User: I have a target, a ribbon-helix-helix domain-containing protein from Alphaproteobacteria, and a nanobody as the starting binder. Residues are numbered sequentially along each chain, not by an antibody scheme.
Target sequence: MNFRRDHLLCKNVTINGHRTSLRLEQTFWDAFNEICQREELTVHQLFALIENHRQGSSRTSAVRTFIVNYLRAQVSKNNLHRKGNLSLILSEKFSGAGRDGVRDAEG
Starting binder sequence: QVQLQESGGGLVQPGGSLRLSCAASGTSLRIRLMGWYRQAPGKERELVASITGFEFTLYAESVEGRFTISRDNVKNTLYLQMNSLKPEDTAMYYCRDFRTDSWGQGTQVTVSS

Modelled complex:
């Protein structure tokens, strides 16, 4: 990762057919591209999605906010899959035999 | 190519609910990013809700908390649960597959007393 937290990298991008530039820290560019790879979206498609939902915030703020919200949601989903399996185990009740094994799948 | 067909629209009173469906069909079907748009007479089409392949959801501010987008990947069907409907929600609603830029024909939602 980049040790200089104030280091901004300016890139030319096309958003909904209009060329513009965005200045984001390298770690945000890395995360943005990782989301594209995971979701099988082009850079242009993901920018368009973010722009089409952008309201009164700056474009840079909207992109950073999207990245953080996306990653937080994915972490919570992963944690739910790991921790929630125990809750499903408890829901399958069979006393006596110790069959409180369940799986907790969430969706 | 991907064909999309919306259903579930209709006439409803303010405060009511509707559930829209969008069935996707076609060859080489790969459903990822999809969304619901709406267009009121004389207005531009606006994106009201989106869902990504890993089910991250986004909503327009005007519908957040009232509308819920979801998808059944077995049936290849996109849903929009619309609660607490207002006259301002009156519009033709369209689903879109972003990968192919495919659109349905739309389903009319009318909210009136």
């Amino acid at each position: 990762m980049n040790f200089r937290r104030d280091h901004l990298l300016c890139k030319n991008v096309t958003i909904n057919g209009h060329r513009t530039s965005l200045r984001l820290e390298q770690t945000f560019w890395d995360a943005f591209n990782e989301i594209c790879q995971r979701e099988e979206l082009t850079v242009h498609q993901l920018f368009a999605l973010i722009e089409n939902h952008r309201q009164g915030s700056s474009r840079t703020s909207a992109v950073r906010t999207f990245i953080v919200n996306y990653l937080r949601a994915q972490v919570s989903k992963n944690n739910l899959h790991r921790k929630g399996n125990l809750s499903l185990i408890l829901s399958e009740k069979f006393s006596g035999a110790g069959r409180d094994g369940v799986r907790d799948a969430e969706g | 190519q991907v064909q999309l067909q919306e259903s579930g629209g209709g006439l409803v009173q303010p405060g009511g609910s509707l559930r829209l469906s969008c069935a996707a069909s076609g060859t080489s079907l790969r459903i990822r990013l999809m969304g619901w748009y709406r267009q009121a007479p004389g207005k531009e089409r606006e994106l009201v809700a989106s869902i990504t392949g890993f089910e991250f959801t986004l909503y327009a501010e005007s519908v957040e908390g009232r509308f819920t987008i979801s998808r059944d990947n077995v049936k290849n069907t996109l849903y929009l649960q619309m609660n607490s409907l207002k006259p301002e929600d009156t519009a033709m609603y369209y689903c879109r597959d972003f990968r192919t830029d495919s659109w349905g024909q739309g389903t009319q939602v009318t909210v009136s007393s």
Where does the binder sit, and how firm is the evidence?

Reply: The modelled site is mostly helical. It has a greasy part, with the target's L49, F66, Y70 and A73, and a polar, charged part, with R38, E39, E40, Q45, N52, H53 and K77. The starting binder reaches it mainly through CDR2: F56 packs on F66, N69, Y70 and A73, L58 on L49, H53 and F66, while S50 and T52 hydrogen-bond to H53 and E39. R30 and R32 in CDR1 pair with E40. All of this is computed, not measured: the structures are models, and each change in binding is a structure prediction model's own rating of that variant's interface.

User: The first trial makes three mutations: L to V at position 33 in CDR1, and G to A at position 53 and T to I at position 57 in CDR2. What happens?

Reply: Together they bring a predicted gain, so this variant becomes the reference. V33 still packs on the target's L41 but gives up L49, which the binder's F98 now covers. A53 keeps the backbone hydrogen bond to E39 that G53 made, and position 57 has no steady contact before or after. Elsewhere, Y37 gains a hydrogen bond to N52 and R99 a salt bridge to E40. Those new polar contacts may account for the gain, but no single mutation can be credited.

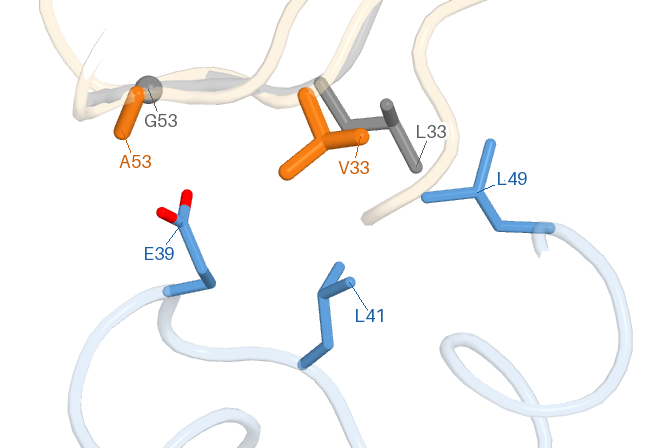
L33V and G53A in close-up, with the old side chains gray, the new ones orange and the target's E39, L41 and L49 blue. Dashes in these pictures mark polar contacts in a single prediction; the text counts only contacts that most of the models share.

User: Next, Y to H at position 59, at the end of CDR2, and R to G at position 99 in CDR3. One swaps ring for ring; the other removes a whole charged side chain.

Reply: The pair is expected to hurt, and the reference stays. R99 had packed on the target's E40 and formed a salt bridge with it; G99 keeps only the backbone hydrogen bond to Q45. Losing a positive charge beside an acidic residue is a plausible reason. Position 59 merely grazes H53 either way, though its share in the loss isn't isolated.

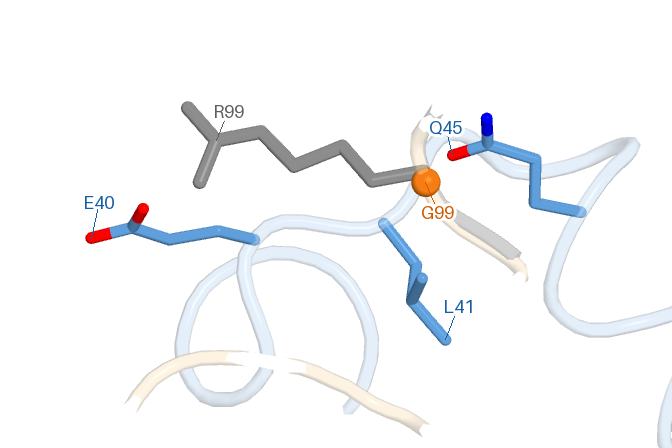
R99G in close-up, with the target's E40, L41 and Q45.

User: Now two CDR2 mutations: F to E at position 54 and L to M at position 58.

Reply: This trial is predicted to be advantageous, and the variant becomes the new reference. F54 packed on the target's R38 and E39. E54 packs on E39 and Y70 and adds a salt bridge with K77, while the backbone hydrogen bonds to E39, Q74 and K77 remain. M58 keeps the packing on H53 and F66 and adds L49. R99 loses its salt bridge to E40, so the gain comes despite a cost. A polar side chain probably suits the polar surroundings of position 54 better than a greasy ring, but the two mutations aren't separated.

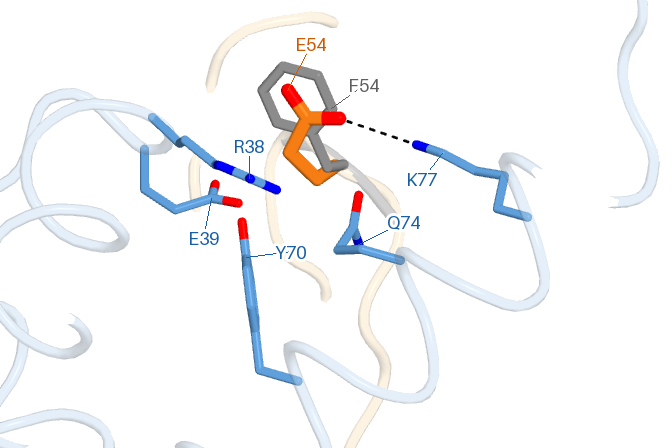
F54E in close-up, the old binder laid onto the new pose, with the target's R38, E39, Y70, Q74 and K77.

User: On that reference, S to T at position 50 and Y to W at position 59, both in CDR2. Each is a modest increase in size.

Reply: A large predicted loss, so the reference is unchanged. The contacts hardly show why. T50 keeps the hydrogen bond to the target's H53 and shifts its packing from H53 to L49, and W59 brushes H53 much as Y59 did. Added bulk may fit poorly here, but that is a guess.

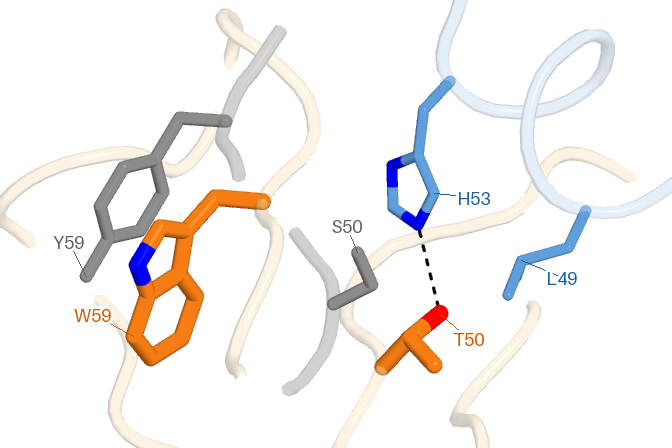
S50T and Y59W in close-up, with the target's L49 and H53.

User: Three larger CDR2 changes, then: S to Y at position 50, A to Y at position 53 and E to L at position 54.

Reply: They are predicted to be severely damaging together, and the reference stays. Y50 and Y53 actually gain packing, on the target's L49 and E39 respectively, and keep their hydrogen bonds. But L54 loses the salt bridge with K77 and the backbone bonds to Q74 and K77, the binder shifts, and M58 drops its packing on L49, H53 and F66. Two bulky rings where small side chains sat may force that shift.

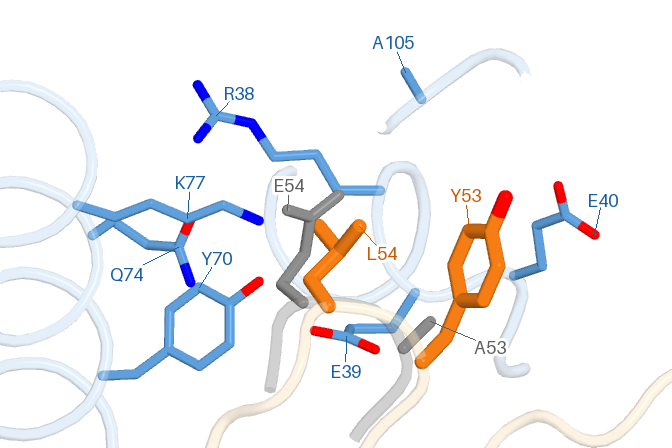
A53Y and E54L in close-up, with target residues including R38, E39, E40, Y70, Q74 and K77.

User: What about E to H at position 54, F to P at position 56 and M to W at position 58?

Reply: Another large predicted loss; the reference holds. H54 has only a faint contact with the target's K77. P56 gives up nearly all of F56's packing on F66, N69, Y70 and A73, and W58 trades L49 and F66 for Q55. The binder moves, and new contacts, such as R30 pairing with E40, don't make up for it. Proline is much smaller than phenylalanine and has no aromatic ring, which probably leaves the greasy patch poorly filled.

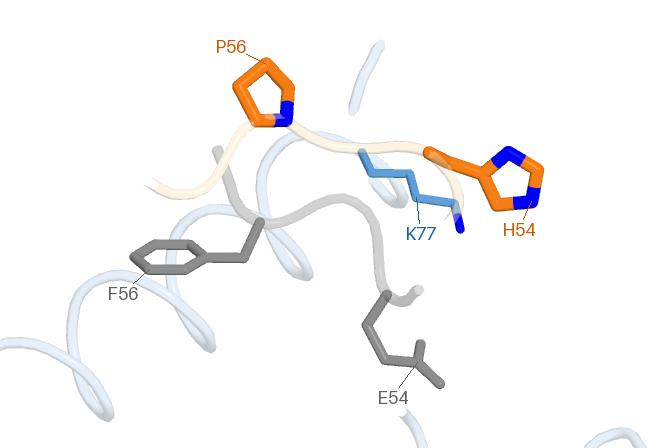
E54H and F56P in close-up, the old binder laid onto the new pose, with the target's K77.

User: Next, M to N at position 58 in CDR2, with R to S at position 96 and R to F at position 99 in CDR3.

Reply: This trial is expected to hurt badly, and the reference stays. The model can't place the variant reliably, so its new contacts can't be read. In the reference, M58 packs on the target's L49, H53 and F66, R99 makes a backbone hydrogen bond to Q45, and R96 lies near N52 with little contact. Polar asparagine in M58's largely greasy surroundings is one likely problem, but the trial can't single it out.

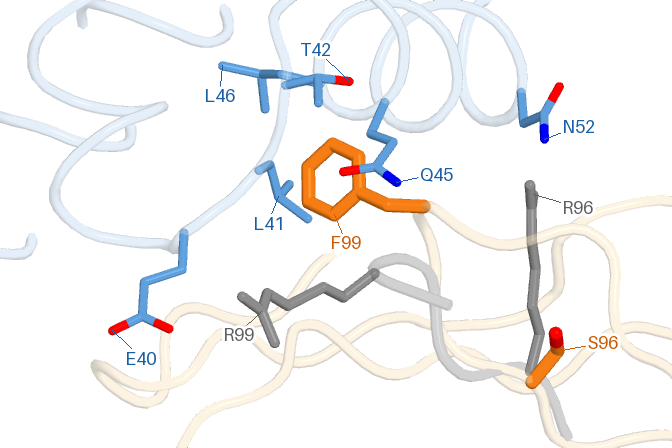
R96S and R99F in close-up, the variant laid onto the reference pose, with target residues including E40, Q45 and N52.

User: Now away from CDR2: L to G at position 29 and I to N at position 31 in CDR1, and R to L at position 96 in CDR3.

Reply: A predicted gain, and this variant becomes the reference. Yet the contacts explain little. Positions 29 and 31 have no steady contact with the target before or after, and L96 loses only R96's faint touch on N52. The one new contact is elsewhere: the side chain of R99 hydrogen-bonds to the backbone of E39. That may contribute, but which mutation matters is unknown.

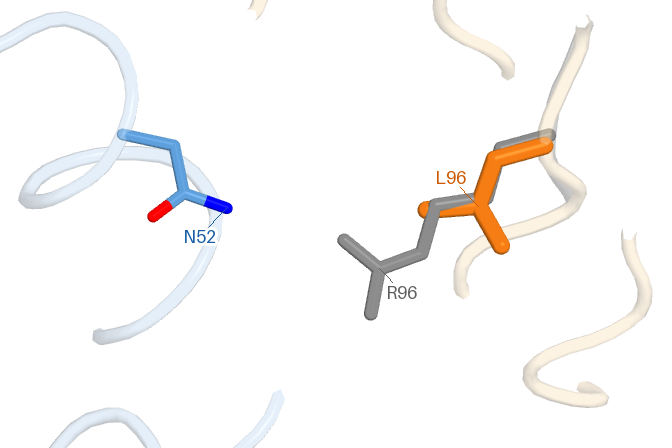
R96L in close-up, with the target's N52.

User: On the new reference, A to S at position 53, F to H at position 56 and R to L at position 99.

Reply: The combination brings a large predicted loss, so nothing is carried forward. S53 even adds a hydrogen bond to the target's E39, and H56 keeps the packing on F66, N69 and Y70, losing only A73. The biggest change in contacts is at position 99: L99 loses the side-chain hydrogen bonds to the backbone of E39 and E40, the packing on E40 and the backbone bond to Q45. Leucine can't supply the polar contacts that arginine made, a likely part of the loss.

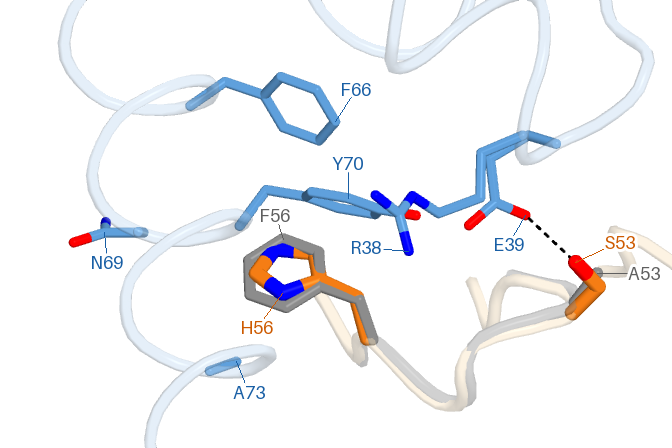
A53S and F56H in close-up, with the target's R38, E39, F66, N69, Y70 and A73.

User: T to V at position 52, E to D at position 54 and Y to L at position 59. The middle one keeps the charge but shortens the side chain.

Reply: They are predicted to be damaging, though less drastically, and the reference stays. V52 still packs on the target's E39 and adds Y70 but can't keep T52's hydrogen bond. D54 has no steady contact, where E54 had a salt bridge with K77. R32 and R99 form salt bridges with E39 and E40, evidently not enough to compensate. Aspartate's shorter reach is a reasonable suspect, unproven in this mix.

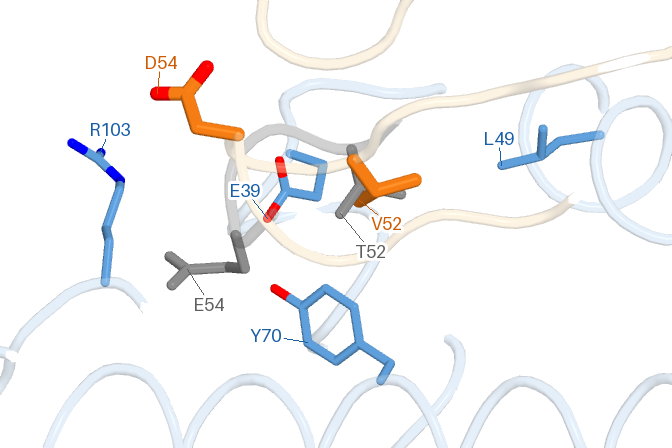
T52V and E54D in close-up, the old binder laid onto the new pose, with the target's E39, L49, Y70 and R103.

User: S to T at position 50, M to R at position 58 and F to M at position 98 in CDR3?

Reply: Expected to hurt badly; the reference is kept. No reliable placement comes out of the model. At stake are S50's hydrogen bond to the target's H53, M58's packing on L49, H53 and F66, and F98's packing on L49. A charged arginine among those greasy contacts is probably unfavorable, but the other two mutations may share the blame.

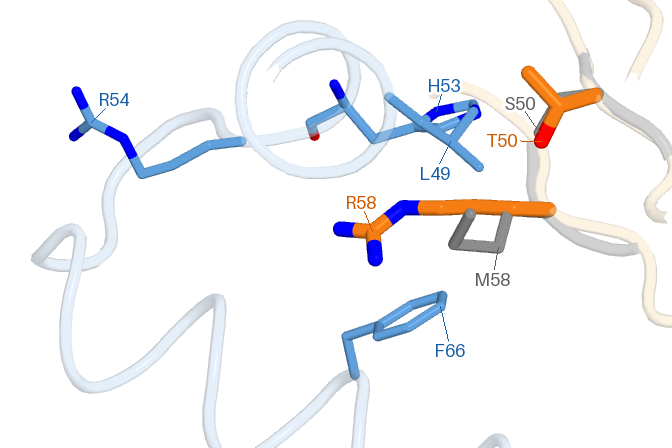
S50T and M58R in close-up, the variant laid onto the reference pose, with the target's L49, H53, R54 and F66.

User: S to D at position 50, A to I at position 53 and Y to F at position 59, all in CDR2.

Reply: The trial gives a plain predicted loss, and the reference stands. Locally little is missing: D50 keeps the hydrogen bond to the target's H53, I53 adds packing on E39 and E40, and F59 skims H53 as before. The losses are in CDR3, where F98 drops its backbone bond to Q45 and R99 its packing on E40 and its bond to the backbone of E39. Larger side chains at 50 and 53 may disturb the fit, but the contacts don't settle it.

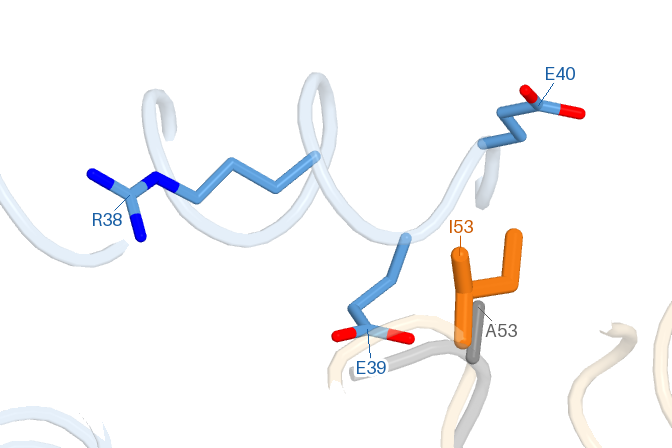
A53I in close-up, with the target's R38, E39 and E40.

User: T to Y at position 52, F to L at position 56 and M to L at position 58. The last restores the starting residue.

Reply: A large predicted loss, with no trustworthy pose, so the reference remains. T52 had hydrogen-bonded to the target's E39, F56 had packed on F66, N69, Y70 and A73, and M58 on L49, H53 and F66. Leucine is greasy but lacks F56's aromatic ring, and tyrosine is far bulkier than threonine. Either could matter; the trial doesn't say which.

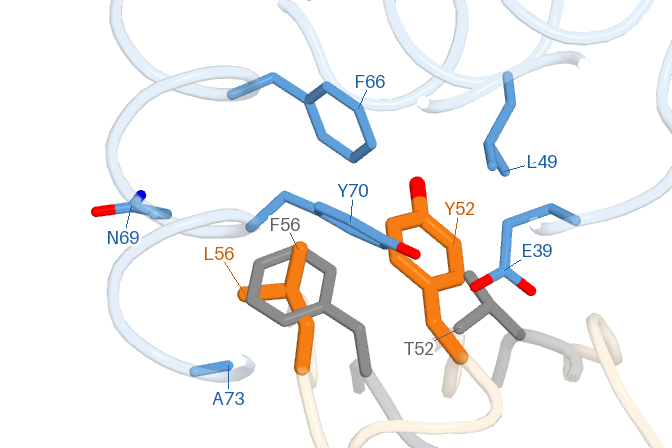
T52Y and F56L in close-up, with the target's E39, L49, F66, N69, Y70 and A73.

User: S to R at position 50, M to E at position 58 and Y to Q at position 59?

Reply: This is predicted to be strongly damaging, and the reference is untouched. Again the model settles on no dependable placement. The trial puts a large charged side chain where small S50 met the target's H53, and a negative charge where M58 packed on L49, H53 and F66. Charge in that greasy setting is a plausible cause, with the three effects unseparated.

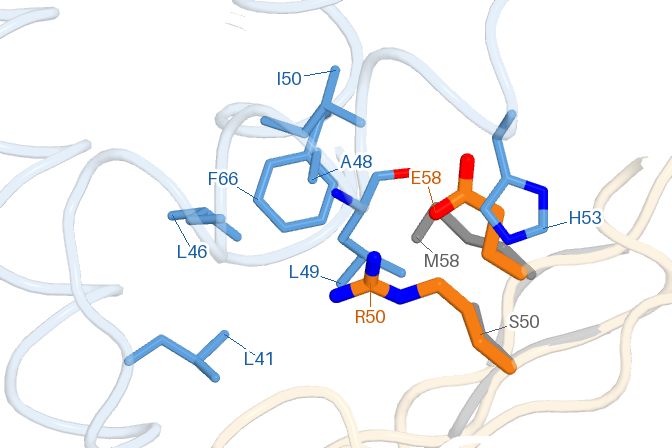
S50R and M58E in close-up, the variant laid onto the reference pose, with target residues including L49, H53 and F66.

User: A to G at position 53, F to A at position 56 and M to F at position 58. Could a ring at 58 stand in for the one removed at 56?

Reply: Apparently not: a predicted loss, plain rather than large, and the reference stays. A56 touches only the target's Y70, having lost F66, N69 and A73. F58 packs on H53, F66 and N69 but leaves L49. T52 also loses its hydrogen bond to E39, while G53 keeps its backbone bond there. Alanine is probably too small to fill F56's place.

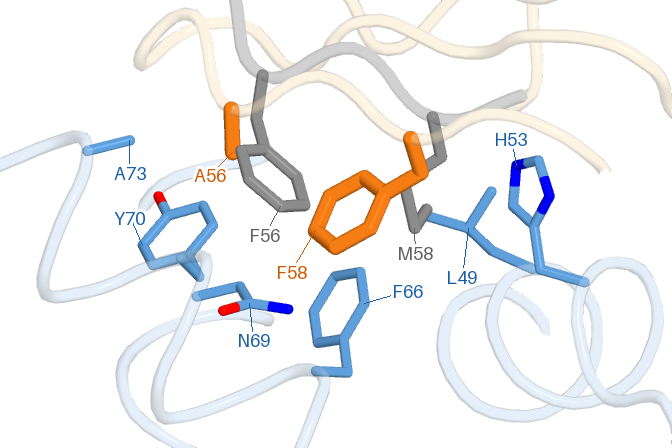
F56A and M58F in close-up, with the target's L49, H53, F66, N69, Y70 and A73.

User: Finally, E to Q at position 54 and Y to F at position 59. One removes a charge, the other a hydroxyl.

Reply: The pair is predicted to be tolerated, with binding about the same, so the reference is kept. Q54 loses the salt bridge with the target's K77 but still packs on E39 and Y70, with backbone hydrogen bonds to E39, Q74 and K77. F59 grazes H53 just as Y59 did. The charge at 54 therefore seems less important than a polar side chain of similar length.

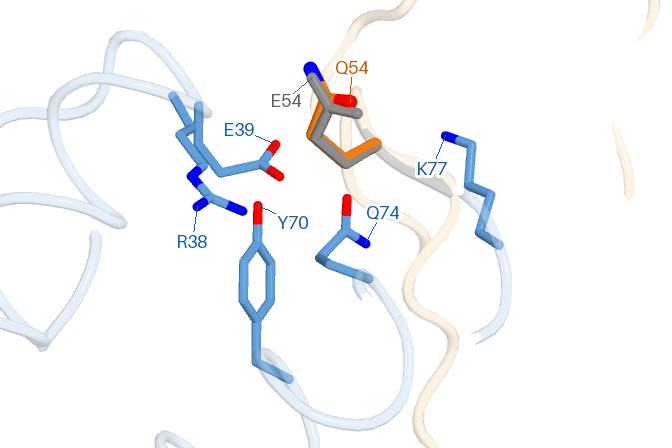
E54Q in close-up, with the target's R38, E39, Y70, Q74 and K77.

User: Which design stands at the end?

Reply: The reference from the trial that changed positions 29, 31 and 96. It carries L29G, I31N, L33V, G53A, F54E, T57I, L58M and R96L, and has a large predicted gain over the start, with a confidently modelled interface.
Final binder sequence: QVQLQESGGGLVQPGGSLRLSCAASGTSGRNRVMGWYRQAPGKERELVASITAEEFIMYAESVEGRFTISRDNVKNTLYLQMNSLKPEDTAMYYCLDFRTDSWGQGTQVTVSS

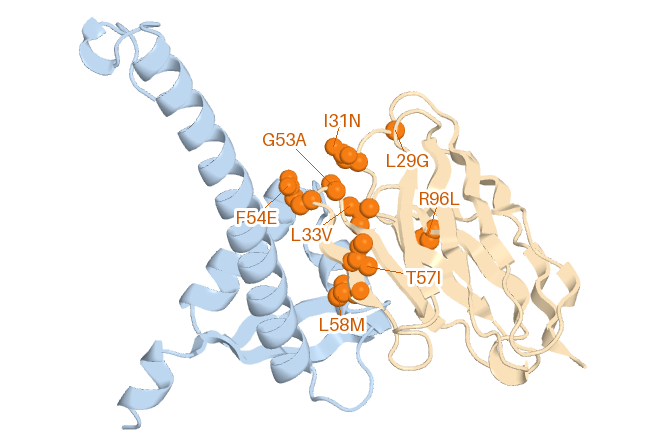
The whole final complex, with the target pale blue, the binder pale orange and the side chains that differ from the start shown as orange spheres.

User: So what does this target want from a binder?

Reply: The predictions favor a CDR2 that fills the greasy patch and stays polar around it. At 56, keep phenylalanine against the target's F66, N69, Y70 and A73; proline, histidine, leucine and alanine all appear only in losing combinations. At 58, methionine looks best beside L49, H53 and F66, while polar, charged and bulkier aromatic replacements all came with losses.

Small residues are favored at 50 and 53: serine near H53, alanine by E39. Every replacement tried in the improved designs sat in a losing trial, even where the hydrogen bonds survived. At 52, threonine's hydrogen bond to E39 seems worth keeping. At 54, choose glutamate or glutamine; aspartate, histidine and leucine fared worse in company.

In CDR3, arginine at 99 suits the acidic E39 and E40, and glycine, phenylalanine and leucine there all accompanied losses. Position 59 tolerates phenylalanine in one pairing, and 96 accepts leucine. Most mutations were tested together, so these are leanings rather than proofs, and whether any of these designs really binds is unknown.